A tryptophan, the largest of the amino acids, sat among leucines and valines on a helix of the target, a type II toxin-antitoxin system HicB family antitoxin from a Chloroflexota bacterium. The binder designed against this protein was a nanobody (VHH).

The target sequence was: MNPQHYSMLIQWDDEDNIYIVSIPELKLKTHGKTYDEAVKNALEVIELWLEVATSDGRPIPPPQKYVA

The nanobody began as: DVQLVESGGGVVQPGGSLRLSCVASGYISYINKMGWYRQAPGKEREKVAHIFNNGYTSYADSAKGRFTISRDESKNTVYLQMNSLRPEDTAAYYCRADINFNFEYYWGQGTLVTVSS

Computed backbone of the complex, before any changes:
């Protein structure tokens, strides 16, 4: 499963002055001070989630596909 | 399945200091952010300080320069060092943990801080 195929929603959070990244397929979130950091941290969280899910034998939701 | 226990509240005179502690237990590996909120009687609960799992910190304007949030990962504990306390800091202080998974979050039961002469 390629972590880079999962969807990311990046939003600015005025409360903490930081970007929040949500990954809706996996119900994950993380953050970053910049767009680059937010994306990097999101990929790391996805990788960790996939590793744990595989080890536990849990079903892995597929990435959403773009539909025009 | 995260449990949060606050401690360190009490009564202190203006200008004094207190250190609040929040011990996290249970399924803590995926905590994205921890922090402190406070609620004074008749007011809405408000942010005081946050600390993210990568060490970034964020403070409410009322806390900047007086309060410091920190973490001891070996004890799964987050601290709020409160200096130069004022009567308006009187509130119940609550610890909160936000989880990377399932958009879950958890609150502690709170610890009371009273600043008065």
């Amino acid at each position: 499963m390629n972590p880079q195929h999962y969807s990311m929603l990046i939003q600015w959070d005025d409360e903490d002055n930081i970007y929040i990244v949500s990954i809706p397929e996996l119900k994950l979130k993380t953050h970053g001070k910049t767009y680059d950091e937010a994306v990097k941290n999101a990929l790391e969280v996805i990788e960790l989630w996939l590793e744990v899910a595989t080890s536990d034998g849990r079903p892995i939701p597929p990435p959403q596909k773009y539909v025009a | 399945d995260v449990q949060l226990v606050e401690s360190g509240g009490g009564v202190v005179q203006p200008g004094g200091s207190l250190r609040l502690s929040c011990v996290a237990s249970g399924y803590i590996s995926y905590i994205n952010k921890m922090g402190w909120y406070r609620q004074a009687p008749g007011k809405e609960r408000e942010k005081v300080a946050h600390i993210f799992n990568n060490g970034y910190t964020s403070y409410a304007d009322s806390a900047k320069g007086r309060f410091t949030i920190s973490r001891d990962e070996s004890k799964n504990t987050v601290y709020l060092q409160m200096n130069s306390l004022r009567p308006e800091d009187t509130a119940a202080y609550y610890c909160r943990a936000d989880i990377n998974f399932n958009f879950e979050y958890y609150w502690g039961q709170g610890t009371l801080v009273t600043v008065s002469s």

Every structure and outcome described here was computed, and none was measured in an experiment. Residues are numbered sequentially along each chain, not by an antibody convention. Each step made one or more swaps in the parent, meaning the best design so far, and was judged against it. The first parent was the starting design, which the model could not place on the target with confidence.

Step 1 made the swap H50S in CDR2, which was predicted to be neutral. An imidazole ring gave way to a small hydroxyl side chain, but neither version had a reliable position on the target, so there were no contacts to compare. The parent kept H50.

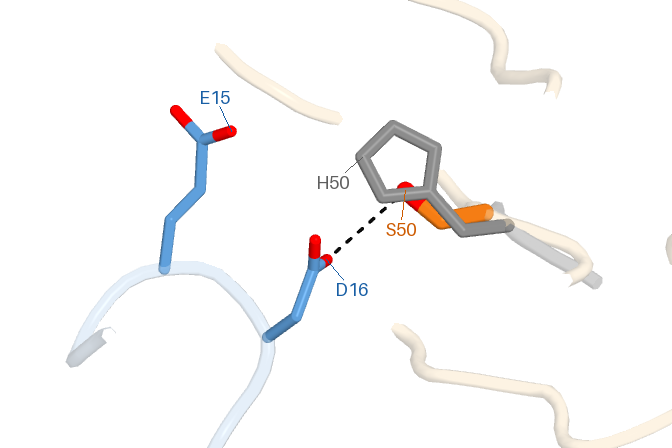
The H50S swap is shown with the old side chain in gray, the new one in orange, and target residues E15 and D16 in blue. In every panel, a dashed line is a polar contact in that particular model; only those that persist from model to model count as bonds in the text.

Step 2 combined swaps in CDR2 and CDR3, S58A/F103M, and the pair was predicted to diminish binding. One removed a hydroxyl, and the other traded a rigid aromatic ring for a flexible thioether chain. The complex remained uncertain, and the loss could not be assigned to either swap. Both were dropped.

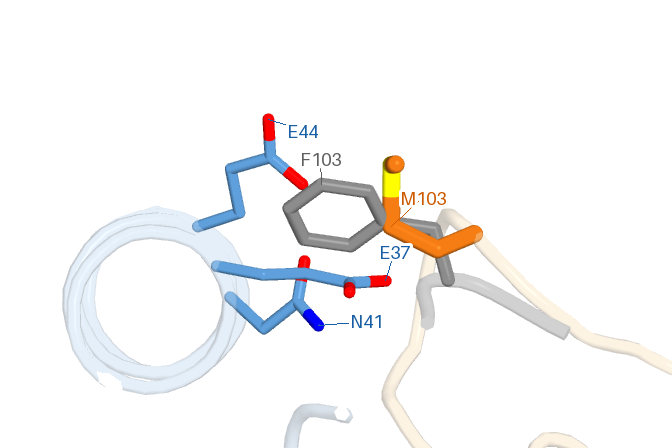
F103M is shown with target residues E37, N41 and E44, with the old binder laid onto the new pose.

Step 3, F101M in CDR3, left the nanobody about as likely to bind as before, by the model. The parent offered no trustworthy contacts for F101, but in the variant M101 rested against target L28 and the helix tryptophan, W49. These nonpolar side chains are natural partners for methionine, which suggested a hydrophobic patch within reach of CDR3. With no overall gain, however, F101 stayed.

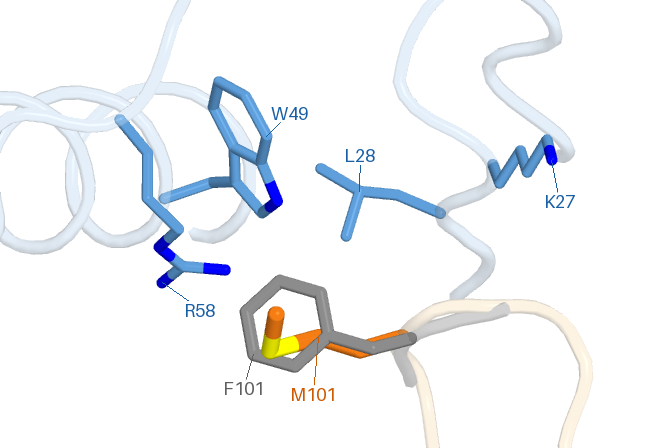
F101M is shown with target residues K27, L28, W49 and R58.

In step 4, the CDR2 swap S58V was predicted to be deleterious. Valine is branched and its side chain cannot form hydrogen bonds, so either added bulk or lost polarity may have mattered. Without a dependable model of either complex, the two could not be distinguished. S58 was retained.

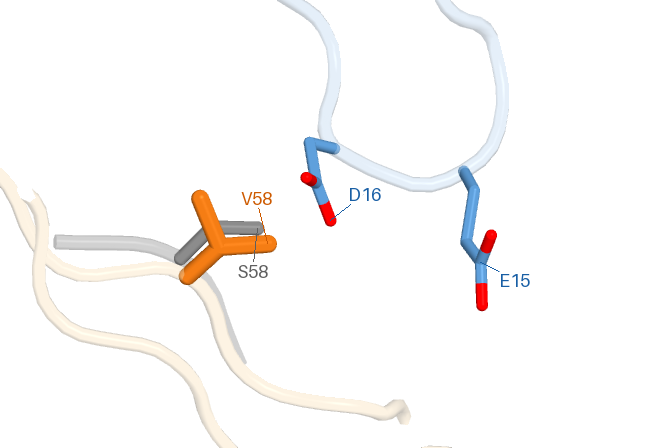
S58V is shown with target residues E15 and D16.

Step 5 introduced F103T in CDR3, and the model rated the variant less likely to bind. Threonine offers much less nonpolar surface than phenylalanine, a plausible cost, although the docking was too uncertain to show what had been lost. The swap was discarded.

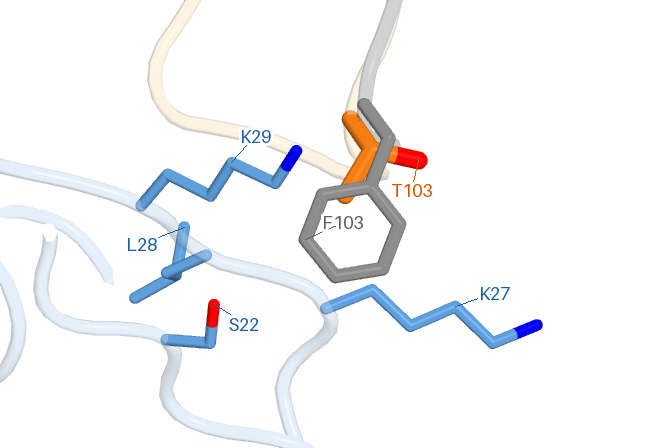
F103T is shown with target residues S22, K27, L28 and K29.

Step 6, F52V in CDR2, was predicted to diminish binding. No contacts could be assigned before or after. Because valine preserved the hydrophobic character of the position, the result hinted that the size or flatness of the ring mattered as well. The parent kept F52.

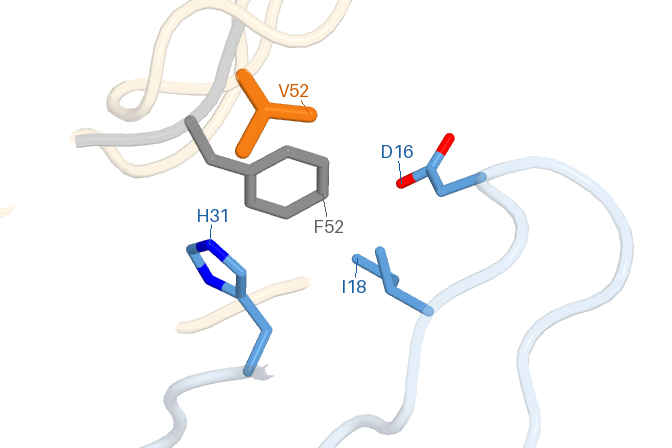
F52V is shown with target residues D16, I18 and H31.

Step 7 paired swaps in CDR1 and CDR2, Y30T/F52N, and was predicted to be deleterious. Both replaced an aromatic ring with a small polar side chain, and the nanobody still had no settled placement. The result agreed with step 6 about the ring at position 52, but Y30T could equally have contributed. Neither swap was kept.

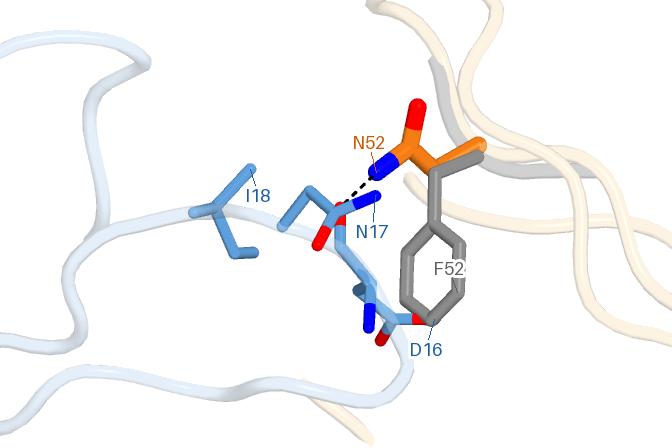
F52N is shown with target residues D16, N17 and I18, with the old binder superposed on the new pose.

Step 8 made Y56I/N100A, in CDR2 and CDR3, giving a design less likely to bind, by the model. Each swap removed a side chain's capacity for hydrogen bonding, but no reliable structure showed whether that was the cause, or which position was responsible. The starting design remained the parent.

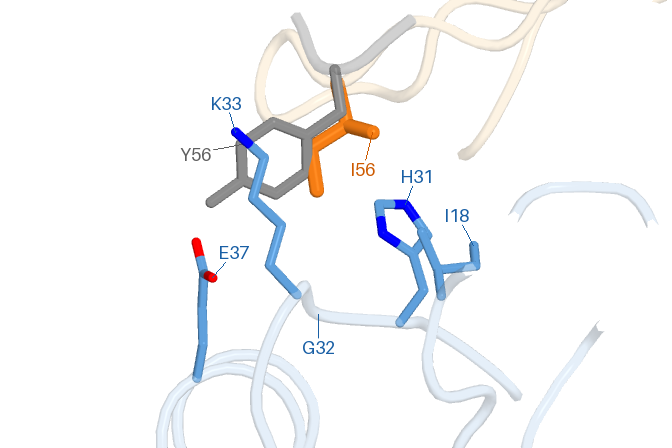
Y56I is shown with target residues I18, H31, G32, K33 and E37.

Step 9, N100S in CDR3, was predicted to boost binding. Where the parent's placement had been uncertain, S100 now paired its backbone with that of target K29, a strand residue, and its side chain also hydrogen bonded to the K29 backbone. Such pairing of main chains is how a loop latches onto the edge of a β-sheet. Serine holds its polar group closer to the main chain than asparagine does, and probably fitted that close approach better. The N100S design became the parent.

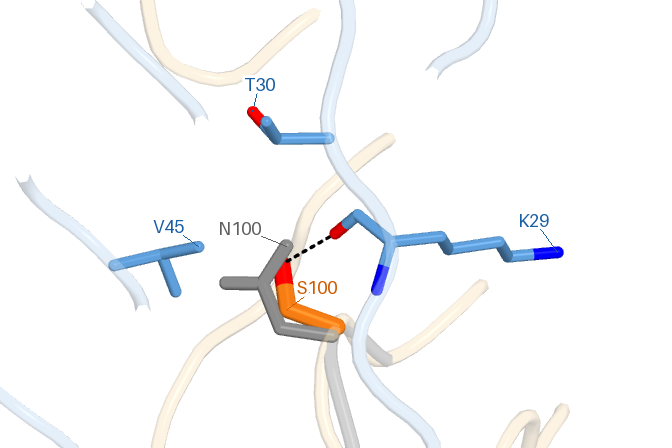
N100S is shown with target residues K29, T30 and V45.

In step 10, the CDR3 swap F103Y was predicted to be beneficial. F103 had lain against target K27, L28 and K29, and Y103 covered the same stretch of strand. Lysine has a long hydrocarbon stem that can support a ring, while its charged tip favors polar surroundings. Tyrosine may have suited that mixture, although the unchanged contacts did not themselves explain the gain. Y103 was carried forward.

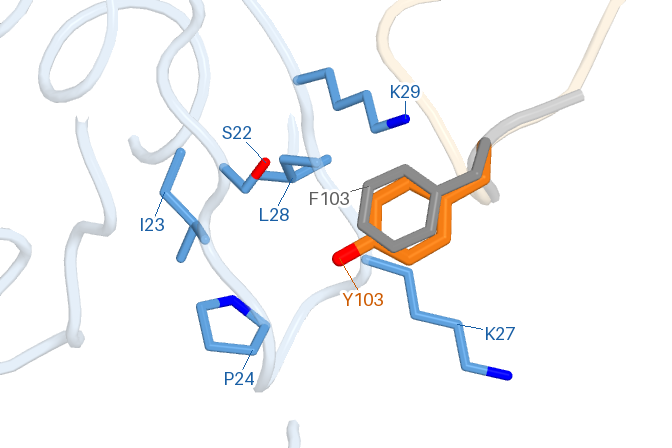
F103Y is shown with target residues S22, I23, P24, K27, L28 and K29.

Step 11, Y103G, was predicted to diminish binding sharply. Glycine removed the whole side chain that had covered target K27 to K29, and the model could no longer dock the nanobody reliably. Greater loop flexibility may have added to the cost. Taken with F103T, the result suggested that this position needed a broad aromatic surface. The parent kept Y103.

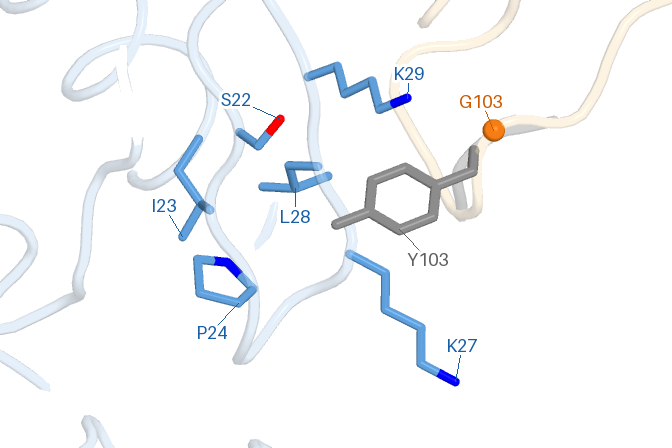
Y103G is shown with target residues S22, I23, P24, K27, L28 and K29.

Step 12 made N32Y in CDR1, and the nanobody became far more likely to bind, by the model. N32 had formed a hydrogen bond with target H31, whereas Y32 spread across target K29, T30 and H31. Elsewhere, binder Y56 lost its hydrogen bond to the backbone of target N17. Covering the strand with a ring apparently outweighed these losses, which is reasonable because exposed hydrogen bonds compete with water and often contribute little. Y32 joined S100 and Y103 in the parent.

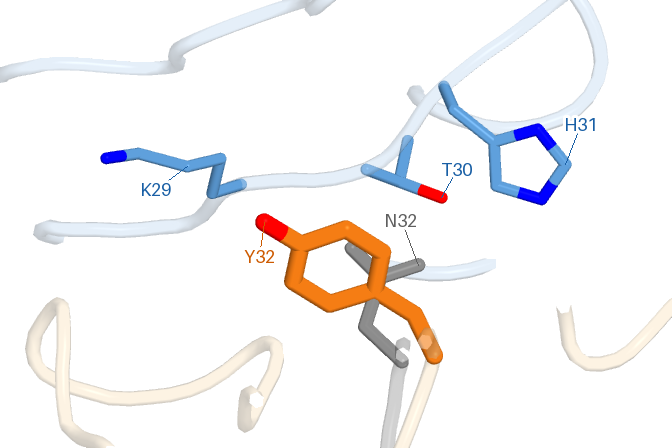
N32Y is shown with target residues K29, T30 and H31.

Step 13, Y32A/S58D in CDR1 and CDR2, was predicted to be strongly deleterious. In the parent, Y32 lay along target K29 to H31, and S58 touched and hydrogen bonded to target D16. The variant had no dependable placement at all. Alanine removed the ring, and aspartate would have put a negative charge beside the carboxylate of D16. Either could have done harm, and the step did not separate them. Both were rejected.

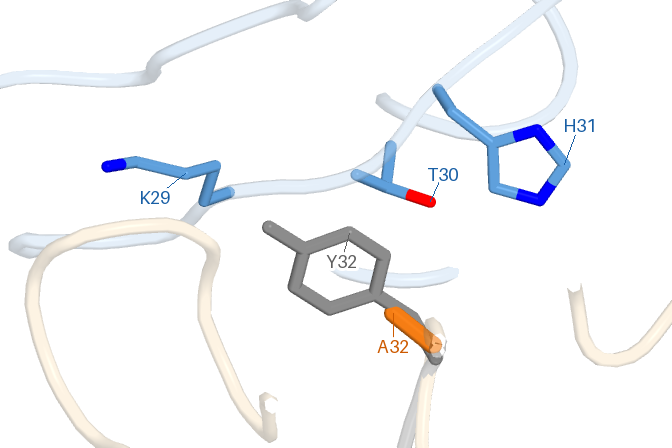
Y32A is shown with target residues K29, T30 and H31, with the variant laid onto the earlier design's pose.

Step 14, N54S/N102D in CDR2 and CDR3, was predicted to boost binding. N54 had hydrogen bonded to target E37, while the shorter S54 sat against target H31 and bonded to it instead. D102 preserved the backbone pairing that N102 had made with target K27 and added a salt bridge to target R58. Aspartate has nearly the shape of asparagine, so it can supply a charge with little disturbance to a loop. Meanwhile, binder Y56 regained its bond to the backbone of target N17, and binder N53 lost its bond to target H31. The salt bridge was an attractive explanation, but neither swap was tested alone. They entered the parent together.

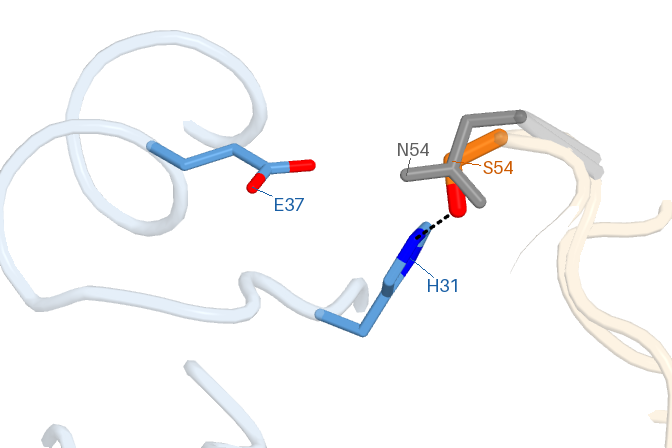
N54S is shown with target residues H31 and E37.

Step 15 made the CDR1 reversion Y32N, which the model judged less likely to bind. In this parent, Y32 rested on target K29 and T30. Asparagine still touched T30 and recovered its hydrogen bond to target H31, but gave up the contact with K29. As in step 12, coverage of the strand seemed to be worth more than that bond, although the difference was smaller in this background. Y32 stayed.

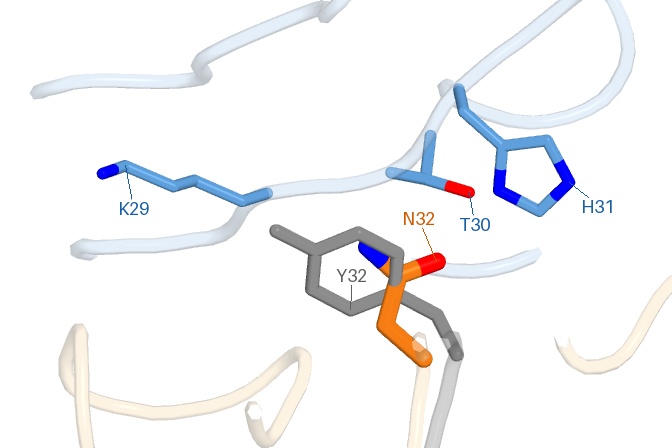
Y32N is shown with target residues K29, T30 and H31.

In step 16, the CDR3 swap S100V was predicted to be deleterious. Valine retained both the backbone pairing with target K29 and the contact with target V45, but it had no hydroxyl to offer the K29 backbone. The salt bridge between binder D102 and target R58 also disappeared, perhaps because the branched side chain shifted the loop. A need for a small hydrogen bonding side chain would account for serine's advantage over valine and asparagine, and was compatible with the alanine variant in step 8. S100 was retained.

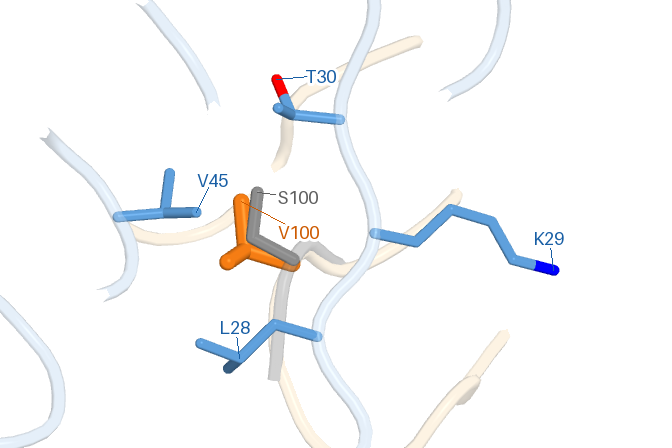
S100V is shown with target residues L28, K29, T30 and V45.

The best design overall was therefore the product of step 14, carrying N32Y/N54S/N100S/N102D/F103Y. By the model, it was far more likely to bind than the starting nanobody, and its interface was predicted with confidence.

Its sequence was: DVQLVESGGGVVQPGGSLRLSCVASGYISYIYKMGWYRQAPGKEREKVAHIFNSGYTSYADSAKGRFTISRDESKNTVYLQMNSLRPEDTAAYYCRADISFDYEYYWGQGTLVTVSS

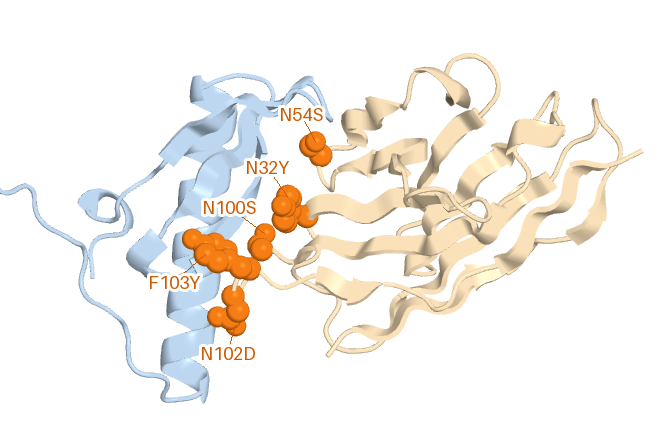
The whole final complex is shown with the target in pale blue, the binder in pale orange, and the side chains that differ from the start as orange spheres.

Taken together, the predictions favored a binder that paired its CDR3 backbone with the target strand at K27 and K29 and covered that strand with aromatic rings. Binder position 100 did best with serine, whose hydroxyl reached the target backbone, and positions 32 and 103 did best with tyrosine. Single swaps supported each of these choices. An aspartate at 102, facing target R58, and a serine at 54, facing target H31, were favored as a pair.

Residues present from the start completed the modelled interface. On the helix side, binder F101 met the hydrophobic patch of target L28, L48, W49 and V52, and binder Y30 leaned on L48. Position 101 appeared to suit a large nonpolar side chain, with methionine tolerated in the starting background. On the loop side, the acidic target D16 formed salt bridges with binder K33 and framework K47, and hydrogen bonds with binder H50 and S58, although H50S had been neutral early on. The rings of binder F52 and Y56 covered target I18, and Y56 also bonded to the backbone of that loop.

The predictions disfavored giving up the ring at binder position 32, 52 or 103, and putting valine in place of serine at 58 or 100. A negative charge facing target D16 also looked unwise, though it was tried only alongside another swap. What the model favored for this target was aromatic cover over the strand and hydrophobic patch, a small hydroxyl where the backbones met, and positive or hydrogen bonding side chains around the acidic loop.